# Side-chain replacements in a minibinder against the transposase InsE

A lone phenylalanine is the only aromatic residue in this site on InsE, the transposase of insertion sequence IS3A. It sits near the end of a helical stretch where leucines and alanines are interspersed with charged and polar residues.

Target sequence: MTKTVSTSKKPRKQHSPEFRSEALKLAERIGVTAAARELSLYESQLYNWRSKQQNQQTSSERELEMSTEIARLKRQLAERDEELAILQKAATYFAKRLK

Starting binder sequence: SLEGMSPGERERYLAARRIRRNTAFMERMAAMMLDIGEAYARGESPASVRRRVRALAELLAEIDRAQAQ

Predicted starting complex, target first:
């Protein structure tokens, strides 16, 4: 005796990150409507995934920019600290020599 | 304002502020050293030159205190 499980009209790919990425690539090529039809997804799912991807990319870009700027400023601060220390020593010797 | 800044924004702000402060210290020291050198070259009195050197020593003490923070 066989137990038959009805296949859903929509695929059950678990919507892994890899599947969502490929689905969005397809939508870029043939459009959201056609991609949803081919993958048996709702257009709303693809639009939601696109929106989430765009937000994540924007947030990641901001984080990278902030991290890069902080690294630049830290290098600049180290250079400034070294220059200040050198000038302090020079000024100290200058002041002592003129006493 | 510092209120509401993320940790990264605060780190950026503090680094920039310290760069500005140290640059100002360097500019003040350089200006005082040039002024002393010019006064000496003009042949100003020893008391006048010593007064300027004392002002530079006071600035050096200020910088030491600021750098200890």
């Amino acid at each position: 005796m066989t137990k038959t499980v009805s296949t859903s009209k929509k695929p059950r790919k678990q919507h892994s990150p890899e599947f969502r990425s490929e689905a969005l690539k397809l939508a870029e090529r043939i459009g959201v409507t056609a991609a949803a039809r081919e993958l048996s997804l709702y257009e709303s799912q693809l639009y939601n995934w696109r929106s989430k991807q765009q937000n994540q990319q924007t947030s990641s870009e901001r984080e990278l920019e902030m991290s890069t700027e902080i690294a630049r400023l830290k290098r600049q601060l180290a250079e400034r600290d070294e220059e200040l220390a050198i000038l302090q020593k020079a000024a100290t010797y200058f002041a002592k020599r003129l006493k | 304002s510092l209120e509401g800044m993320s940790p990264g924004e605060r780190e950026r702000y503090l680094a920039a502020r310290r760069i500005r402060r140290n640059t100002a210290f360097m500019e003040r020291m350089a200006a005082m050293m040039l002024d002393i050198g010019e006064a000496y070259a003009r042949g100003e009195s020893p008391a006048s030159v010593r007064r300027r050197v004392r002002a530079l020593a006071e600035l050096l003490a200020e910088i030491d205190r600021a750098q200890a923070q």

The structures and binding effects described here come from computation, not laboratory measurement.

The 69-residue binder meets the site with two helices. The first runs from target Met66 to target Phe94, and the second covers the stretch from target Leu84 to Leu98. Each design makes replacements in the parent, the best binder so far, and is compared with it.

## Glu9→Asp and Ile36→Val

The binder with Glu9→Asp and Ile36→Val is predicted to underperform the parent. Both replacements shorten a first-helix side chain. Glu9 rests against target Met66, which Asp9 hardly reaches, while Val36 keeps the contact with target Phe94. Reduced coverage at the ends of the site may be the cost, and the pair is dropped.

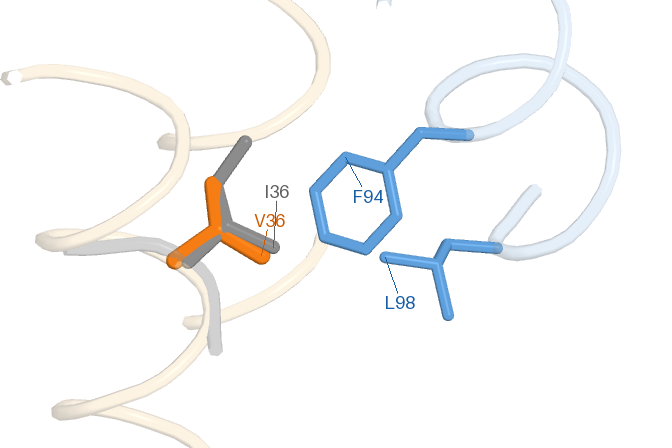
Ile36→Val beside target Phe94 and Leu98, with the old side chain gray, the new one orange and target residues blue. These views use one predicted model apiece and draw its polar contacts as dashes; the text goes by what most predictions agree on, which may be fewer bonds.

## Met29→Leu and Ala61→Arg

Met29→Leu and Ala61→Arg strengthen predicted binding. Like methionine, Leu29 lies against target Leu87 and Gln88, and binder Phe25 now meets target Leu84. Position 61, in the second helix, has no stable target contact either way. The less flexible leucine may fit this hydrophobic patch better, although its effect is not isolated. Both replacements are carried forward.

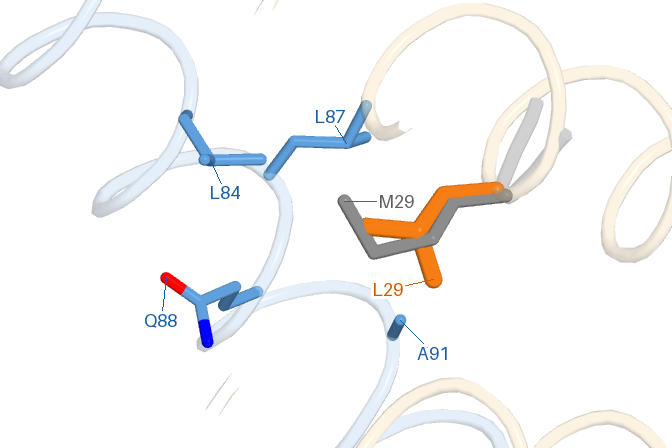
Met29→Leu with target Leu84, Leu87, Gln88 and Ala91.

## Ala30→Leu

With Ala30→Leu, the modelled binder holds the target more firmly. Alanine at this first-helix position only grazes target Leu87, whereas leucine packs against it. The gain belongs to this single replacement and probably reflects added burial of nonpolar surface. This design becomes the parent.

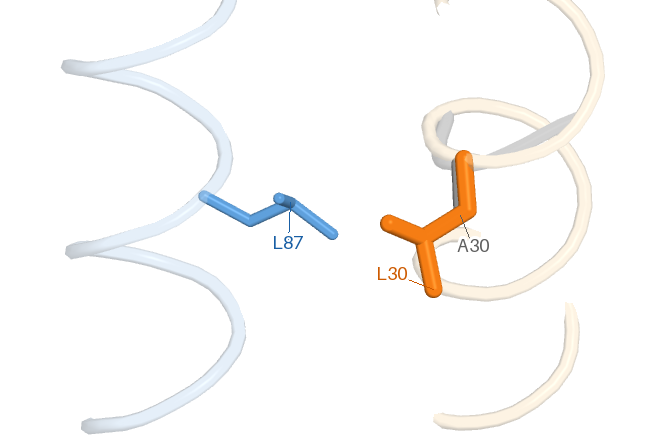
Ala30→Leu next to target Leu87.

## Glu11→Trp and Leu30→Tyr

The binder with Glu11→Trp and Leu30→Tyr is expected to fall far short of the parent. Trp11 keeps contact with target Ile70 and Lys74 and adds Leu73, but loses the salt bridge to Lys74. Tyr30 scarcely reaches target Leu87. Binder Arg12 also leaves target Glu69, while binder Arg18 regains a salt bridge to target Asp81 seen in the starting design. The losses appear to outweigh the gains, and neither replacement is kept.

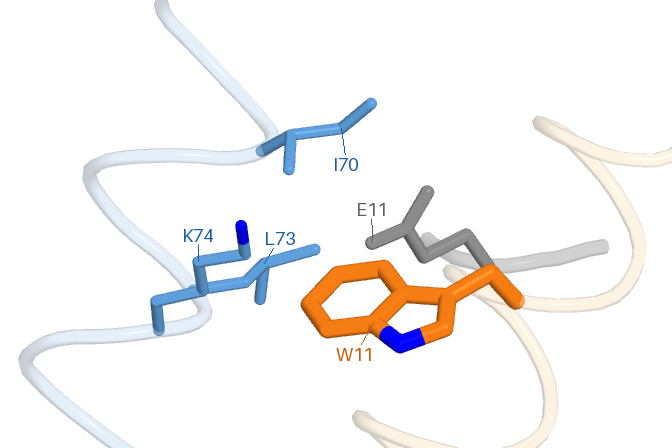
Glu11→Trp with target Ile70, Leu73 and Lys74.

## Thr23→Val

Thr23→Val greatly weakens predicted binding, leaving no reliable bound arrangement. Thr23, midway along the first helix, only brushes target Arg80. Valine is similar in size but lacks the hydroxyl, so a polar group may matter beside this arginine. So light a contact does not explain the size of the loss. Threonine stays.

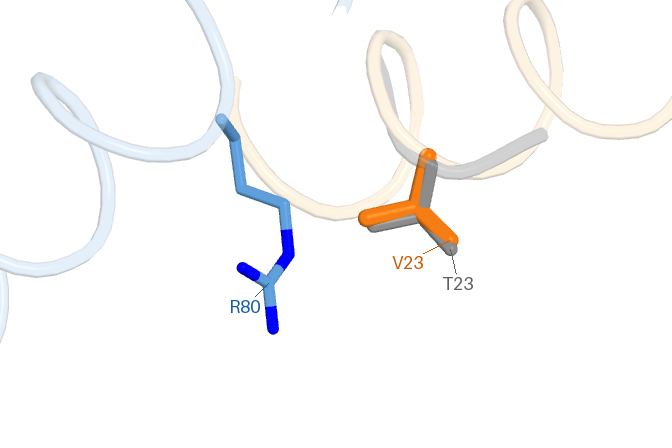
Thr23→Val near target Arg80, with the variant overlaid on the parent's pose.

## Arg50→Val and Ile63→Met

With Arg50→Val and Ile63→Met, the predicted hold is far weaker, and the binder cannot be placed with confidence. In the parent's second helix, Ile63 sits against target Leu84 and Gln88, while Arg50 makes no lasting target contact. Flexible methionine may fill that space poorly, or valine may destabilize the helix. Both are discarded.

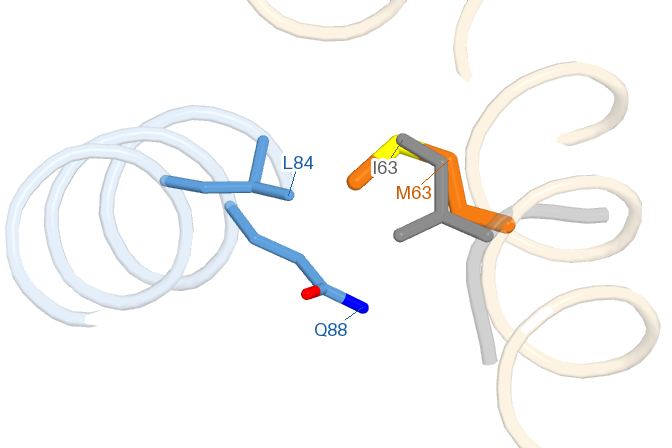
Ile63→Met with target Leu84 and Gln88.

## Arg12→Asn and Phe25→Ile

The binder with Arg12→Asn and Phe25→Ile is predicted to underperform the parent by a wide margin, and its position is uncertain. The long Arg12 side chain spans target Met66, Glu69 and Leu73, and the Phe25 ring covers target Leu84. The smaller replacements probably cannot reach as much of either patch. The parent stands.

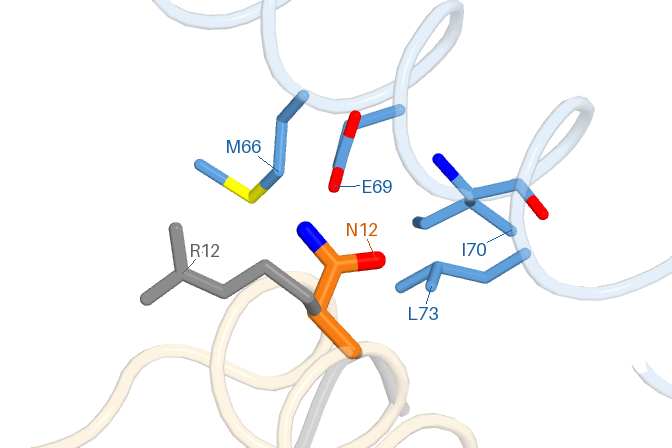
Arg12→Asn with target Met66, Glu69, Ile70 and Leu73.

## Thr23→Lys and Leu30→Ala

Thr23→Lys and Leu30→Ala sharply reduce computed affinity. Lys23 loses the light contact with target Arg80, whose positive charge may repel it. Ala30 gives up the packing on target Leu87, reversing an earlier gain. Both plausibly contribute, and neither is retained.

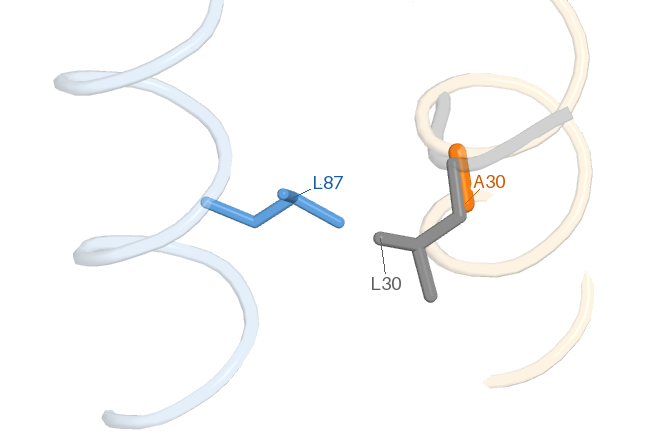
Leu30→Ala beside target Leu87.

## Ile19→Val and Ser48→Gly

With Ile19→Val and Ser48→Gly, the modelled binder holds the target less firmly. Val19 keeps target Gln76 and Leu77 but no longer reaches Leu73. Binder Ala15 and Ala16 move against that leucine as binder Arg12 leaves it, and binder Ile36 loses target Phe94. Position 48 makes no steady target contact, although glycine could loosen the second helix. The pair is dropped.

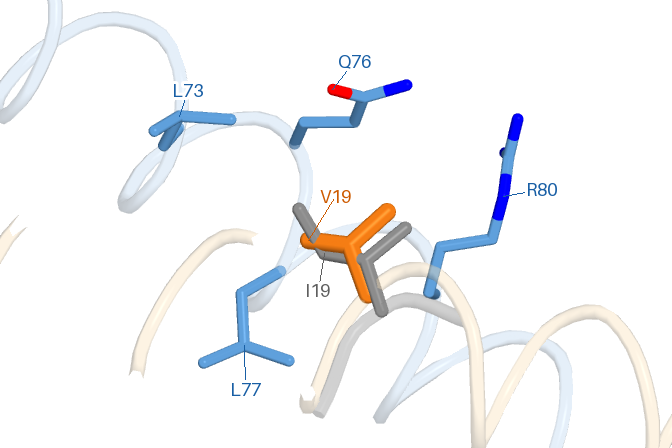
Ile19→Val with target Leu73, Gln76, Leu77 and Arg80.

## Arg12→Ile and Leu29→Phe

The binder with Arg12→Ile and Leu29→Phe is expected to bind far more weakly, and no dependable complex emerges. Isoleucine lacks the reach and charge that arginine brings to target Met66, Glu69 and Leu73. Phenylalanine may crowd the space at target Leu87 and Gln88. These explanations rest on the parent's contacts alone, and neither replacement is kept.

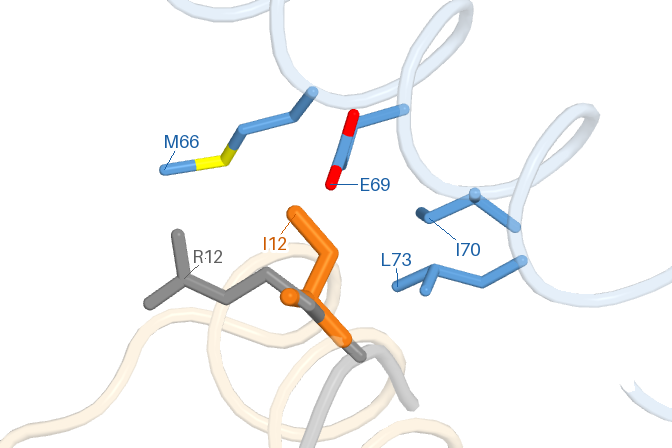
Arg12→Ile with target Met66, Glu69, Ile70 and Leu73.

## Leu60→Ser and Asp64→Tyr

Leu60→Ser and Asp64→Tyr greatly weaken predicted binding. Leu60, in the second helix, covers target Gln88, Ala91 and Thr92, whereas Ser60 makes only a backbone hydrogen bond with Gln88. Tyr64 loses the aspartate's hydrogen bond to that glutamine and hardly contacts it. The site appears to miss the nonpolar cover, the polar partner or both. The parent is unchanged.

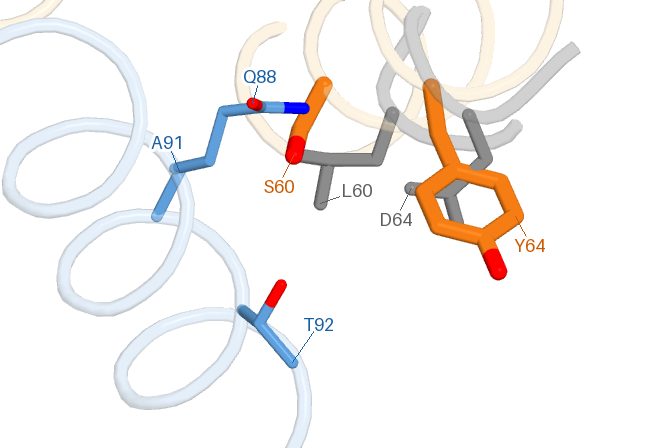
Leu60→Ser and Asp64→Tyr with target Gln88, Ala91 and Thr92.

## Ala15→Gly

With Ala15→Gly, the computed hold is far weaker, and the binding mode is unresolved. Ala15 makes only marginal contact with target Leu73, too little to explain the result. Glycine favors helices much less than alanine does, so it may destabilize the segment carrying binder Arg12 and Ile19. Alanine stays.

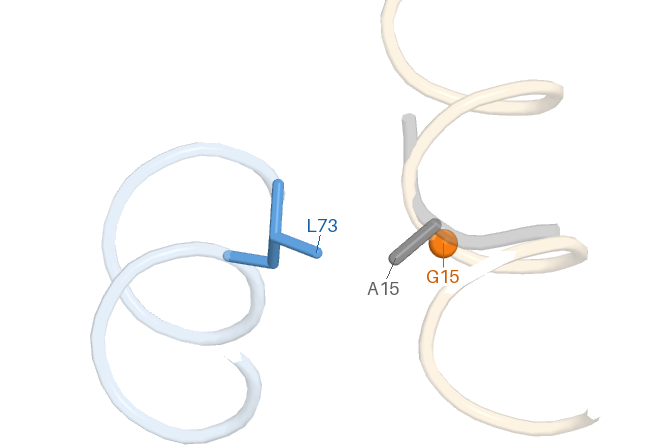
Ala15→Gly near target Leu73.

## Leu30→Glu and Ile36→Leu

The binder with Leu30→Glu and Ile36→Leu is predicted to trail the parent badly. Glu30 still lies against target Leu87, and Leu36 keeps target Phe94 while adding Leu98. Binder Met33 also gains target Leu87 and Ala90. These contacts do not explain the loss, but placing a carboxylate against leucine may carry a desolvation cost. Both replacements are discarded.

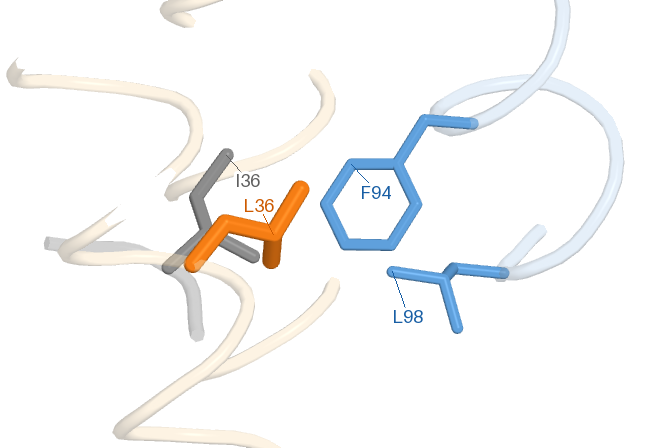
Ile36→Leu with target Phe94 and Leu98.

## Leu29→Ile and Leu60→Lys

Leu29→Ile and Leu60→Lys sharply lower predicted affinity, and the binder has no trustworthy placement. The parent's leucines flank target Gln88 from separate helices. Isoleucine branches closer to the backbone and may fit poorly at target Leu87, while lysine brings charge to the cover over target Ala91 and Thr92. Both leucines remain.

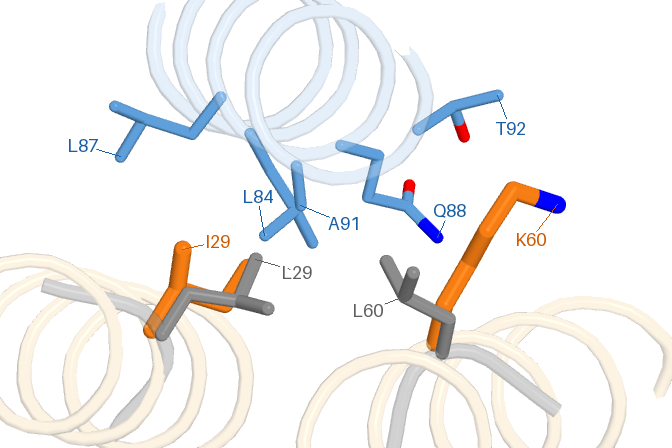
Leu29→Ile and Leu60→Lys with target Leu84, Leu87, Gln88, Ala91 and Thr92.

## Leu29→Ser and Leu56→Tyr

With Leu29→Ser and Leu56→Tyr, the expected hold is far weaker, and the bound geometry is uncertain. Serine removes most of the nonpolar surface that meets target Leu87 and Gln88. Tyrosine may be too large for the second-helix position where Leu56 meets target Ala91. Neither is adopted.

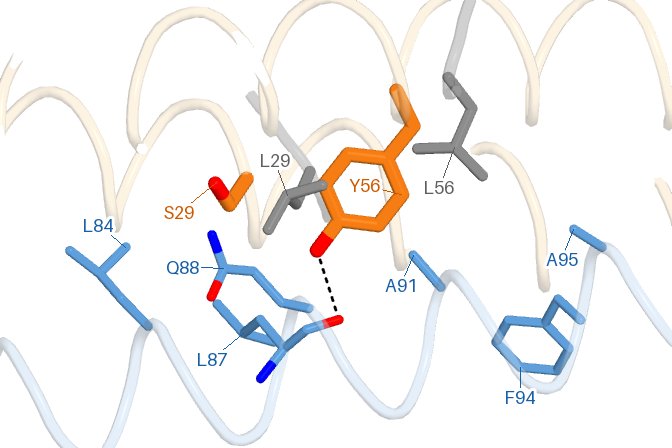
Leu29→Ser and Leu56→Tyr with target Leu84, Leu87, Gln88, Ala91, Phe94 and Ala95.

## Arg18→Lys and Ala57→Glu

The binder with Arg18→Lys and Ala57→Glu is predicted to outbind the parent. Lys18 preserves the packing on target Leu77. Ala57 has no stable target contact, but Glu57 reaches from the second helix to form a salt bridge with the target's terminal Lys99. Binder Met26 also gains target Arg80. The new charge pair is a plausible cause, although it is not tested alone. Both replacements are carried forward.

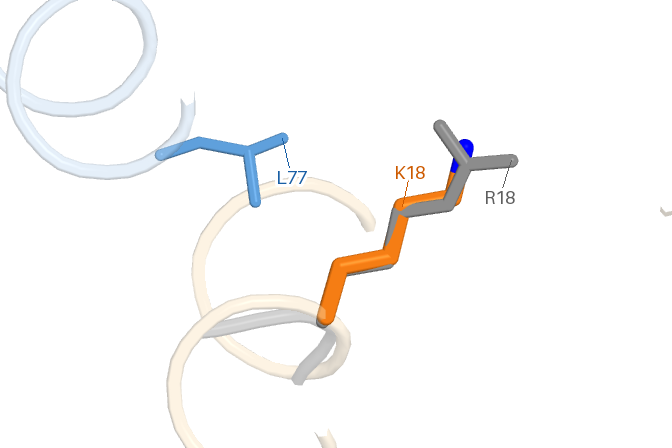
Arg18→Lys beside target Leu77.

## Glu11→Phe and Phe25→Leu

Glu11→Phe and Phe25→Leu weaken modelled binding. Phe11 stays against target Ile70 and Lys74 but, like tryptophan, cannot form the salt bridge. Leu25 only skims target Leu84. Binder Arg12 loses target Glu69, binder Ile19 loses target Leu73, and binder Thr23 loses a hydrogen bond that it makes to target Arg80 in the current parent. The first helix appears less well seated, and the pair is dropped.

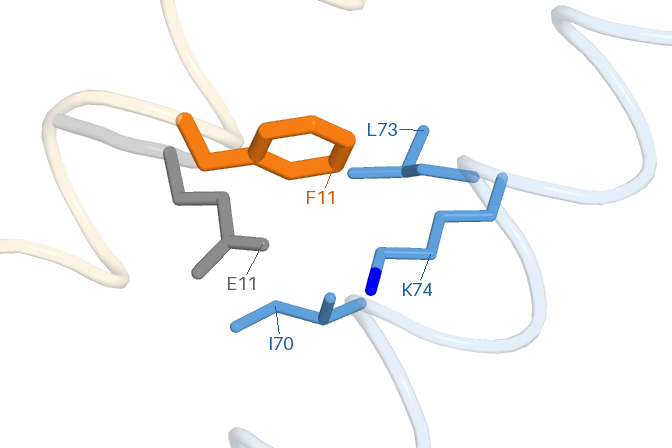
Glu11→Phe with target Ile70, Leu73 and Lys74.

## Asn22→Tyr and Met26→Tyr

With Asn22→Tyr and Met26→Tyr, the binder is predicted to hold the target about as firmly. Tyr22 trades a hydrogen bond to target Asp81 for packing across target Leu77, Arg80, Asp81 and Leu84. Tyr26 keeps target Glu83, Leu84 and Leu87 but loses Arg80. Binder Met33 gains target Leu87 as binder Leu30 loses it. These exchanges appear to balance, and the parent stands.

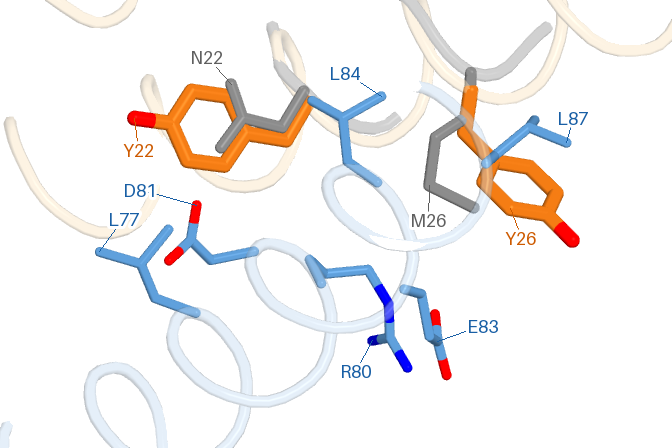
Asn22→Tyr and Met26→Tyr with target Leu77, Arg80, Asp81, Glu83, Leu84 and Leu87.

## Glu9→Ala and Leu60→Ile

The binder with Glu9→Ala and Leu60→Ile roughly matches the parent in predicted binding. Glu9 by now only grazes target Met66, as does alanine. Ile60 loses target Gln88 but still covers Ala91 and Thr92. Unlike serine or lysine, it keeps this position hydrophobic, which may be sufficient. The parent is retained.

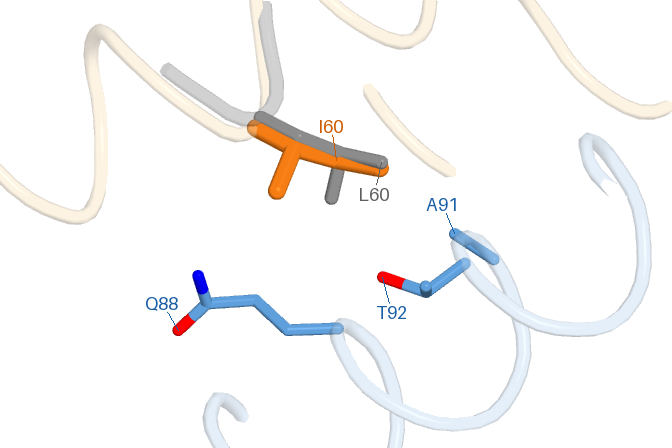
Leu60→Ile with target Gln88, Ala91 and Thr92.

## The overall best design

The best design carries Arg18→Lys, Met29→Leu, Ala30→Leu, Ala57→Glu and Ala61→Arg. It is predicted to bind far better than the starting binder, with a confidently modelled interface.

Final binder sequence: SLEGMSPGERERYLAARKIRRNTAFMERLLAMMLDIGEAYARGESPASVRRRVRALEELLREIDRAQAQ

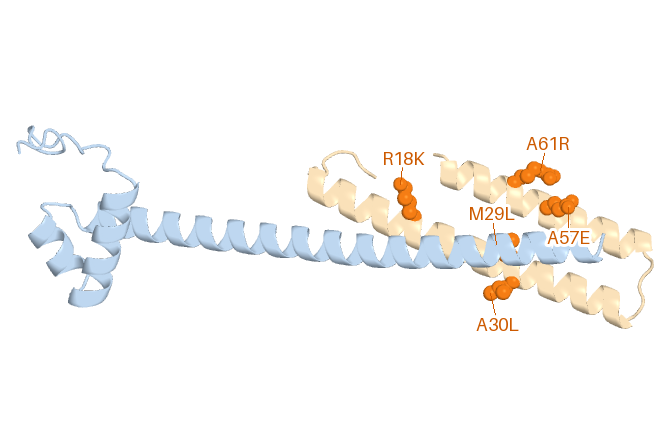
The final complex, with the target pale blue, the binder pale orange and side chains that differ from the start as orange spheres.

## What the predictions favor

The predictions favor continuous nonpolar cover along the target helix. Binder Ile19 covers target Leu73 and Leu77, while binder Phe25, Met26, Leu29, Leu30 and Ile63 surround target Leu84 and Leu87. Leucine at binder position 30 is the only gain traced to a single replacement. Binder Met33, Ile36, Tyr40, Val53 and Leu56 extend the cover over target Ala91 to Leu98. Binder position 60 appears to accept leucine or isoleucine, and positions 22 and 26 tolerate a pair of tyrosines.

Around this core, the favored design matches the target's polar groups. Binder Glu11 and Glu57 pair with target Lys74 and Lys99, and the long binder Arg12 lies across target Met66, Glu69 and Leu73. Binder Thr23 hydrogen-bonds to target Arg80, binder Asn22 and Gln67 to target Asp81, and binder Asp64 to target Gln88.

In the binder, the predictions argue against glycine at position 15 and valine at 23, each costly alone. Evidence from paired replacements is less certain, but disfavors aromatics at 11, smaller side chains at 12, 19 and 25, phenylalanine, isoleucine or serine at 29, and polar or charged residues at 30 and 60.